Designing a minibinder against a VapC family toxin

The target is a type II toxin-antitoxin system VapC family toxin from Thermoproteota, possibly a single domain of it. Its site combines strand, helix and loop, with both hydrophobic and charged side chains. The binder is a 94-residue miniprotein.

Target sequence: MFTVVEYPPSLKYVPEVIYPTKRDYALAIKWQVMLRKRGSPLPAVDLLIAAIAFNRGMELVTLDKHFEAVKQVEPQLRIVNRV

Starting binder: QSAEKAIRAAIKKVRKLIEILLKRAERSKSKSRRVLIAVTFPVPSPHDGRPHAETVVFAVPIPPGDGARRILRRILKVAKKVIKRVIKEIAKSQ

The predicted pose of the binder on its target:
Amino acid sequence: MFTVVEYPPSLKYVPEVIYPTKRDYALAIKWQVMLRKRGSPLPAVDLLIAAIAFNRGMELVTLDKHFEAVKQVEPQLRIVNRV
Amino acid sequence: QSAEKAIRAAIKKVRKLIEILLKRAERSKSKSRRVLIAVTFPVPSPHDGRPHAETVVFAVPIPPGDGARRILRRILKVAKKVIKRVIKEIAKSQ
């Protein structure tokens, strides 16, 4: 399980919890179908996190290398794990 | 003991990611970036004590240049609090 906290730029706001949207779930399911066909399925939570980043035009910043598998089915996902 | 070790490991990961983002912001002078920071760490399951993965995720707008340092320092403080709360809540449910 995970919680997404959005931190506003002004720092005046309390961080908000971001919930996955219907589009995020749909994209994560689409990716899992494609990854299963390739023999490399990922945990549902990982796909949902990647879908949230992708749908919102965000770079996914993580040290966990298993996220790189999403690029097999979505090469335009931006993942940052180094300078 | 176990919860404290998990907290320290997760915070270490967050610090590493913050440093990466700071150095990248110093190189990118012209535009803000929107990032989703994801930190996965093992915690004991409340059912059987077996480790399971928890992930804490932060959506952060990062301004260019020196403004990034202030924002990312504040994000580190928030992340520490959130990670401690998540791990302690899981430990309490045992």

Every structure and binding effect described here is computed, not measured. Each step edits the template, meaning the best design so far, and is compared with it. Edited positions always belong to the binder.

1. Q: What does A to P at position 59, in the second strand, do? A: It ranks better and becomes the template. The alanine pairs its backbone with target V5 and Y7 and touches E6 and M58. Proline, which has no amide hydrogen to donate, keeps a backbone hydrogen bond to target Y7 and rests against I18. The new hydrophobic contact may outweigh the lost pairing.

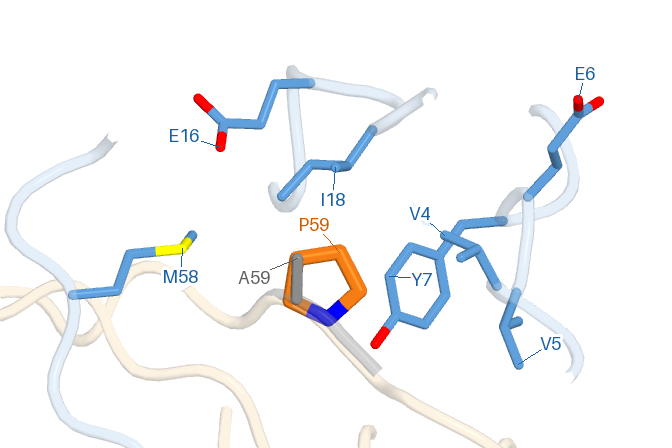
A to P at position 59 (old side chain gray, new orange, target blue), with target V5, Y7, I18 and M58. The close-ups each come from a single predicted structure, whose polar contacts are dashed; only those that persist from model to model count as bonds in the text.

2. Q: How does L to R at position 21, in the first helix, fare? A: It is predicted to diminish binding greatly and is dropped. Like leucine, arginine touches target V61, and it adds a salt bridge to E59. However, binder R34 loses its hydrogen bonds to the target backbone at R56 and E59, and binder K13 leaves target L63. A long, charged side chain probably disturbs this hydrophobic spot and the strand pairing nearby.

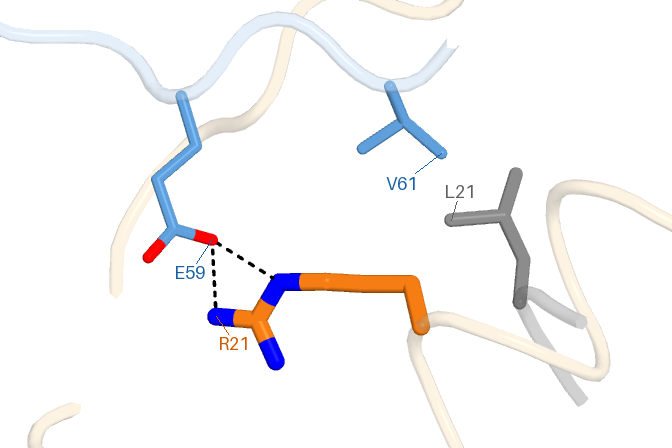
L to R at position 21, with target E59 and V61.

3. Q: What about P to T at position 61, in the second strand, with G to A at position 67, in the second helix? A: The pair is predicted to stabilize the complex, and both edits are kept. The proline only grazes target Y13 and V14, and neither new residue has a persistent target contact here, so contacts do not explain the gain. Threonine generally suits strands and alanine suits helices, which might help the fold.

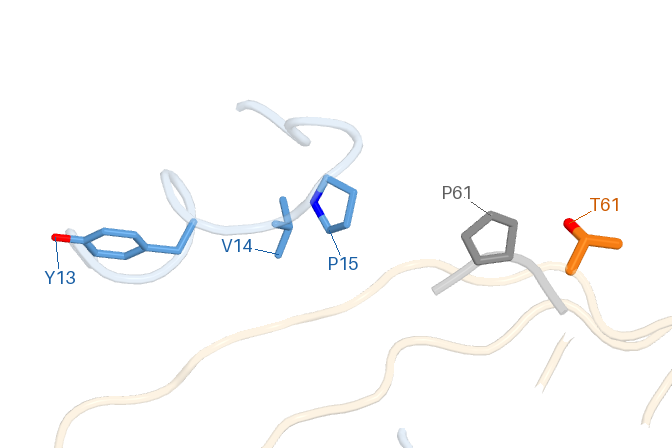
P to T at position 61, with target Y13, V14 and P15.

4. Q: Does V to R at position 78, in the second helix, make a difference? A: The ranking is about the same, so the template stands. Valine just brushes target P15, and arginine finds no lasting partner, so there seems little to lose.

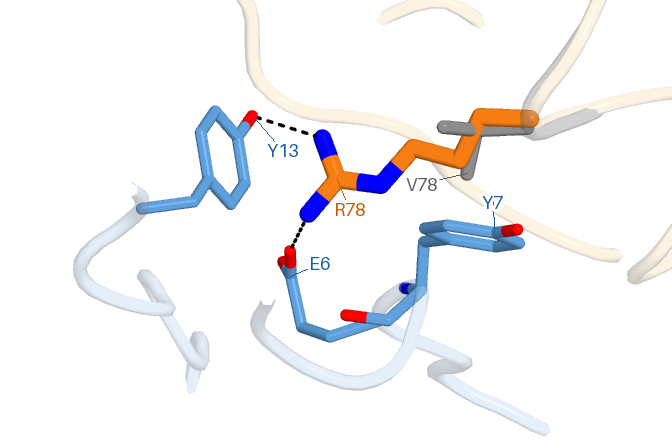
V to R at position 78, with target E6, Y7 and Y13, and the old binder laid onto the new pose.

5. Q: What follows from D to S at position 48, V to A at position 60 and V to R at position 78? A: Predicted binding hardly moves, and none is kept. Loop position 48 stays clear of the target, and strand position 60 gives up a faint touch on target M58. This time the arginine lies against target V5 and Y7, with no net benefit for the set.

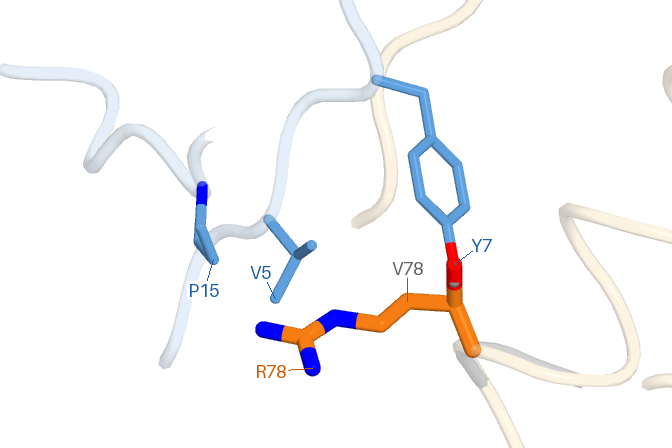
V to R at position 78, with target V5, Y7 and P15, and the old binder laid onto the new pose.

6. Q: What happens with V to H at position 35 and T to Y at position 55, one in each strand? A: The design ranks far worse and is set aside. Histidine keeps valine's contact with target V61 and hydrogen bonds to E59. Threonine touches target I49 and bonds to the S10 backbone, whereas tyrosine pairs with M1 and T3, touches F2, V45, I49 and F67, and bonds to D46 and H66. These added contacts do not explain the loss. A polar ring beside target V61 or too much bulk at binder position 55 could be responsible.

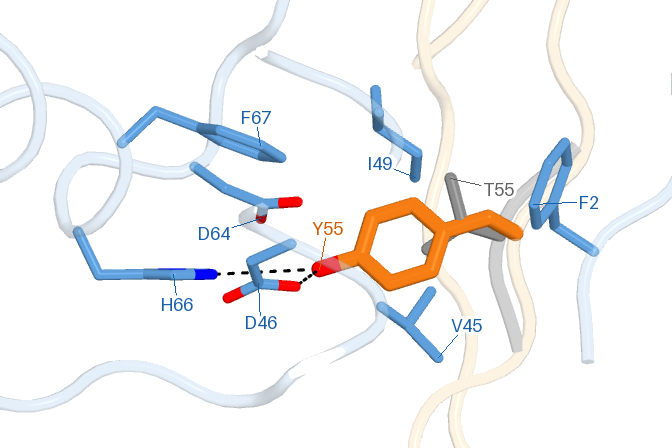
T to Y at position 55, with target F2, D46, I49, H66 and F67, and the old binder laid onto the new pose.

7. Q: What is the effect of S to Y at position 2, A to R at position 53 and V to P at position 57? A: Together they are predicted to boost binding, and all three enter the template. Position 2, in the first helix, remains off the interface. In the second strand, arginine reaches target P43 and H66, where alanine touches nothing. Proline keeps valine's contact with target I49 and trades L11 and V14 for F2. Binder K13 also gains a salt bridge to target D64, and binder A38 meets target F67. The strand may sit better, though no single edit can be credited.

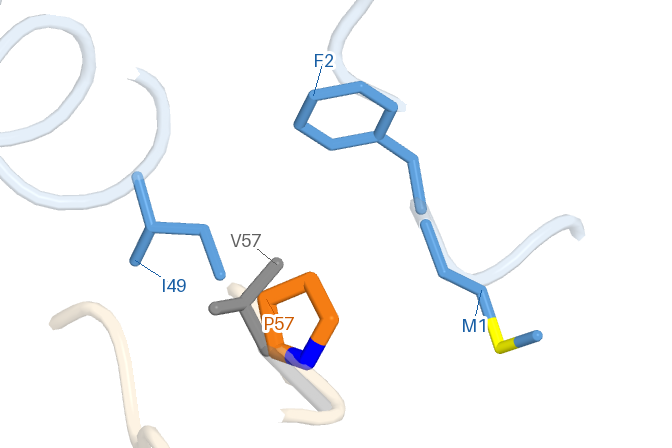
V to P at position 57, with target M1, F2 and I49, and the old binder laid onto the new pose.

8. Q: How do A to V at position 38, R to Q at position 53 and R to D at position 74 fare? A: They are predicted to destabilize the complex and are discarded. In the first strand, valine keeps alanine's backbone bonds to target V61 and T62 and its contact with F67, adding L60. Glutamine loses target P43 and H66, while aspartate, in the second helix, loses L11 and only skims P8. The shorter side chains may give up useful surface, or valine may crowd its neighbors.

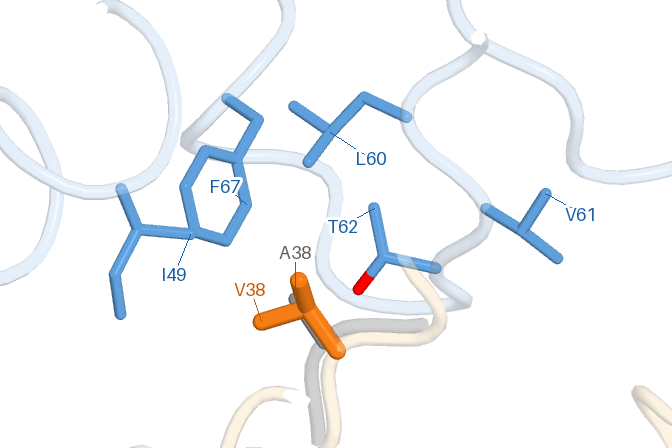
A to V at position 38, with target L60, V61, T62 and F67.

9. Q: What comes of L to Q at position 21 and I to W at position 37? A: This design ranks worse, leaving the template in place. Glutamine retains little of leucine's contact with target V61, while tryptophan, in the first strand, touches V61 as isoleucine does. Binder R24 and R27 let go of target V83, and R24 loses its bond to the target R82 backbone. As in step 2, a polar residue at position 21 may fit poorly, though the large tryptophan could also displace the helix.

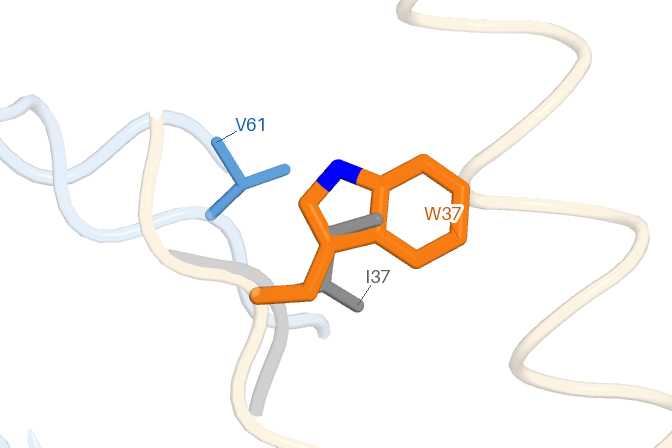
I to W at position 37, with target V61.

10. Q: Does I to V at position 71, in the second helix, matter? A: Predicted binding is essentially unchanged, and the edit is not kept. The shorter valine loses isoleucine's contact with target Y13, and binder R53 slips off target P43. Both contacts appear dispensable.

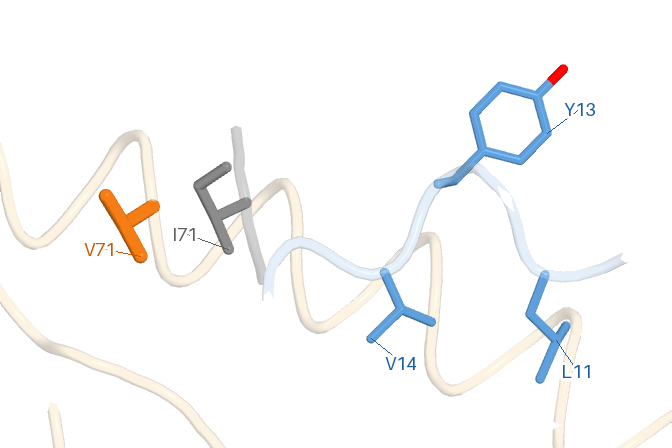
I to V at position 71, with target L11, Y13 and V14.

11. Q: What do P to I at position 57 and P to L at position 59 do? A: They are predicted to diminish binding, so both prolines stay. Isoleucine keeps target F2 and I49, adds V4 and pairs its backbone with T3 and V5. Leucine pairs with target V5 and Y7, trading E16 and I18 for E6 and M58. Meanwhile, binder K13, L36 and A38 lose their links to target D64, M58 and F67, respectively. Pairing with the target's N-terminal stretch may come at the expense of a better fit elsewhere.

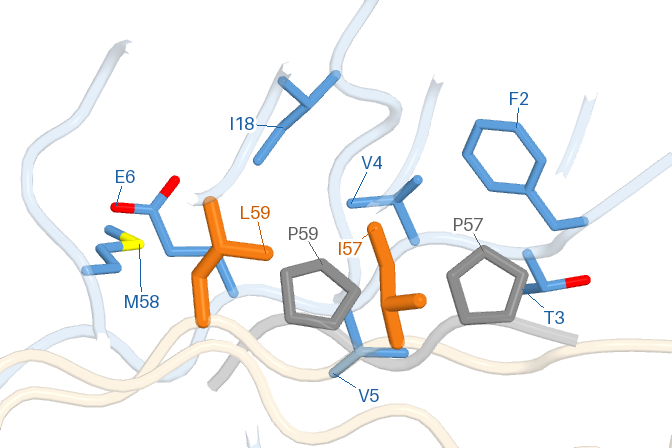
P to I at position 57 and P to L at position 59, with target F2, T3, V5, I18 and M58.

12. Q: What about I to V at position 7, H to K at position 47 and I to V at position 71? A: The design ranks about level with the template, which stays. Helix position 7 and loop position 47 lie away from the target before and after. Position 71 again loses target Y13 at no evident cost.

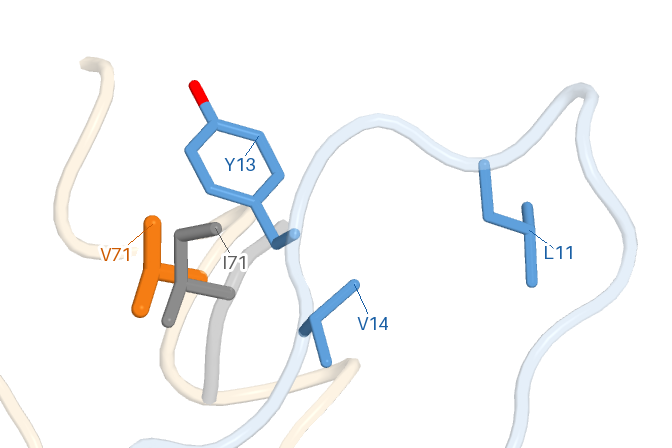
I to V at position 71, with target L11, Y13 and V14.

13. Q: And I to V at position 7, K to R at position 16 and I to V at position 71? A: The predicted stability of the complex is much the same, and none is adopted. In the first helix, arginine leans on target L63 as lysine does, probably because both have long hydrocarbon stems. Position 7 remains out of contact, and target Y13 and P43 are released as in step 10.

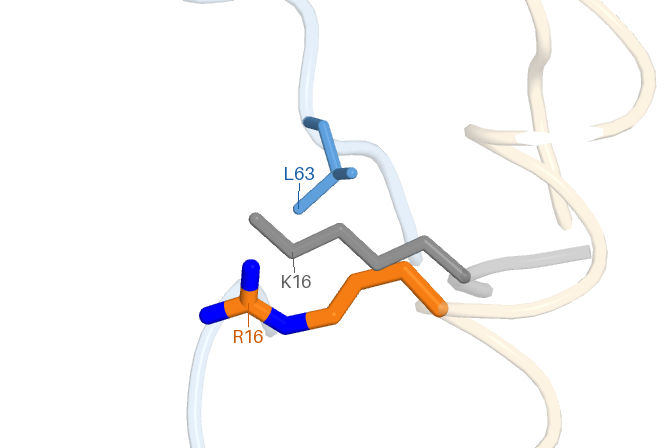
K to R at position 16, with target L63.

14. Q: How does V to R at position 82, in the second helix, compare? A: It ranks about the same and is left out. Neither side chain engages the target consistently, which fits the neutral result.

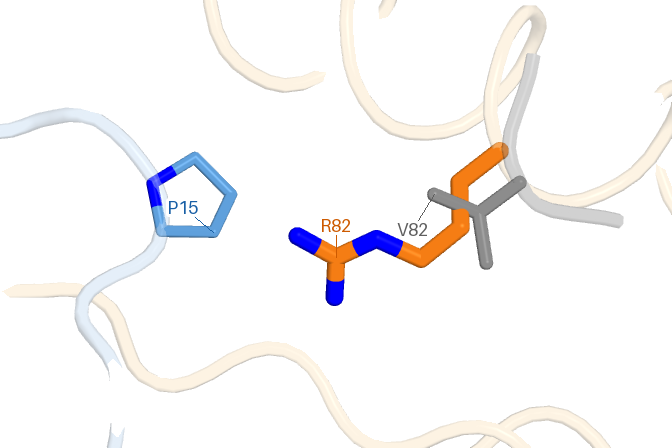
V to R at position 82, with target P15.

15. Q: What results from R to K at position 34, R to L at position 53 and V to A at position 86? A: The set is predicted to destabilize the complex and is not retained. In the first strand, lysine preserves the pairing with target E59 and contact with M58, but swaps arginine's salt bridge to E16 for a bond to the R56 backbone. Leucine loses target P43 and H66, and helix position 86 makes no contact either way. Losing either arginine could account for the drop.

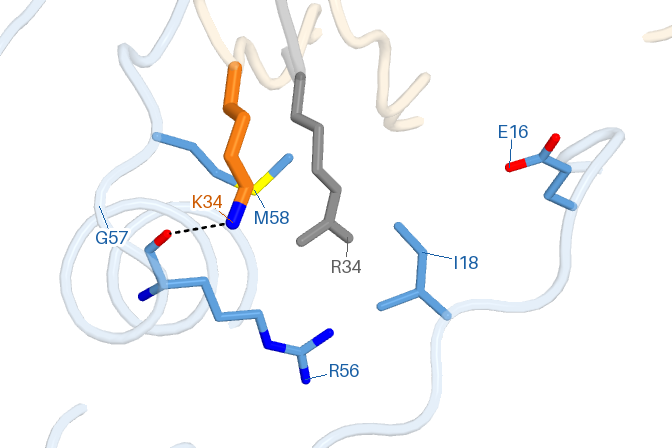
R to K at position 34, with target E16, R56 and M58.

16. Q: What do V to R at position 82 and K to A at position 92, both in the second helix, do? A: Predicted binding stays about level, and the template is unchanged. Unlike valine, the arginine here hydrogen bonds to the target V4 backbone, apparently to little effect. Position 92 remains clear of the target.

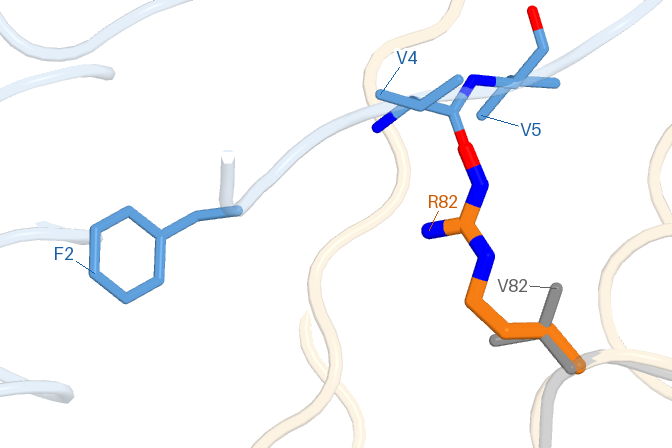
V to R at position 82, with target F2, V4 and V5.

The best design overall is the template from step 7, carrying the edits of steps 1, 3 and 7. It ranks far better than the start, and its interface is predicted with confidence.

Final binder: QYAEKAIRAAIKKVRKLIEILLKRAERSKSKSRRVLIAVTFPVPSPHDGRPHRETVPFPVTIPPGDAARRILRRILKVAKKVIKRVIKEIAKSQ

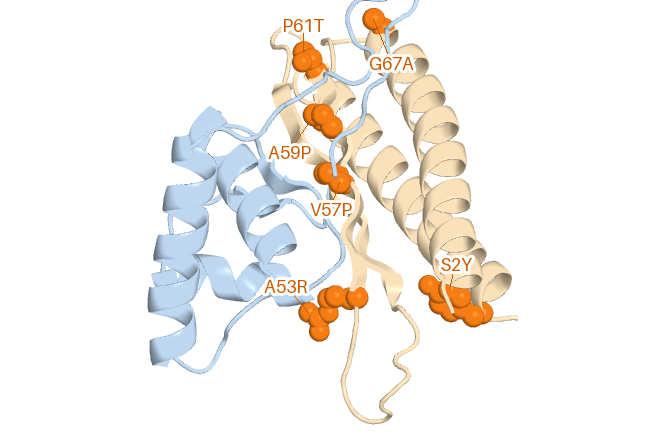
The whole final complex, with the target pale blue, the binder pale orange and side chains that differ from the start as orange spheres.

What does this target want? The predictions favor a first strand that pairs, through binder R34, L36 and A38, with the target backbone at E59 and V61. Around it they favor aliphatic side chains: binder L17, L21, V35 and I37 cover target V61, and binder L36 fills the patch formed by target I49, I52, A53 and M58. Long basic residues line the edges, with binder K13, R24 and R34 forming salt bridges to target D64, E59 and E16.

In the second strand, the favored design has prolines at positions 57 and 59, against target F2, I49 and I18. It also has arginine at 53 against target H66, and threonines at 55 and 61 bonding to target D46 and E16. Of these, only the proline at 59 is tested alone.

The predictions argue against arginine at position 21 and, less cleanly because the edits come in groups, against other polar or bulky residues around target V61, tyrosine at 55, and replacing the prolines or the arginines at 34 and 53. Positions 71, 78 and 82 tolerate the edits tried, and extra hydrogen bonds alone do not promise better predicted binding.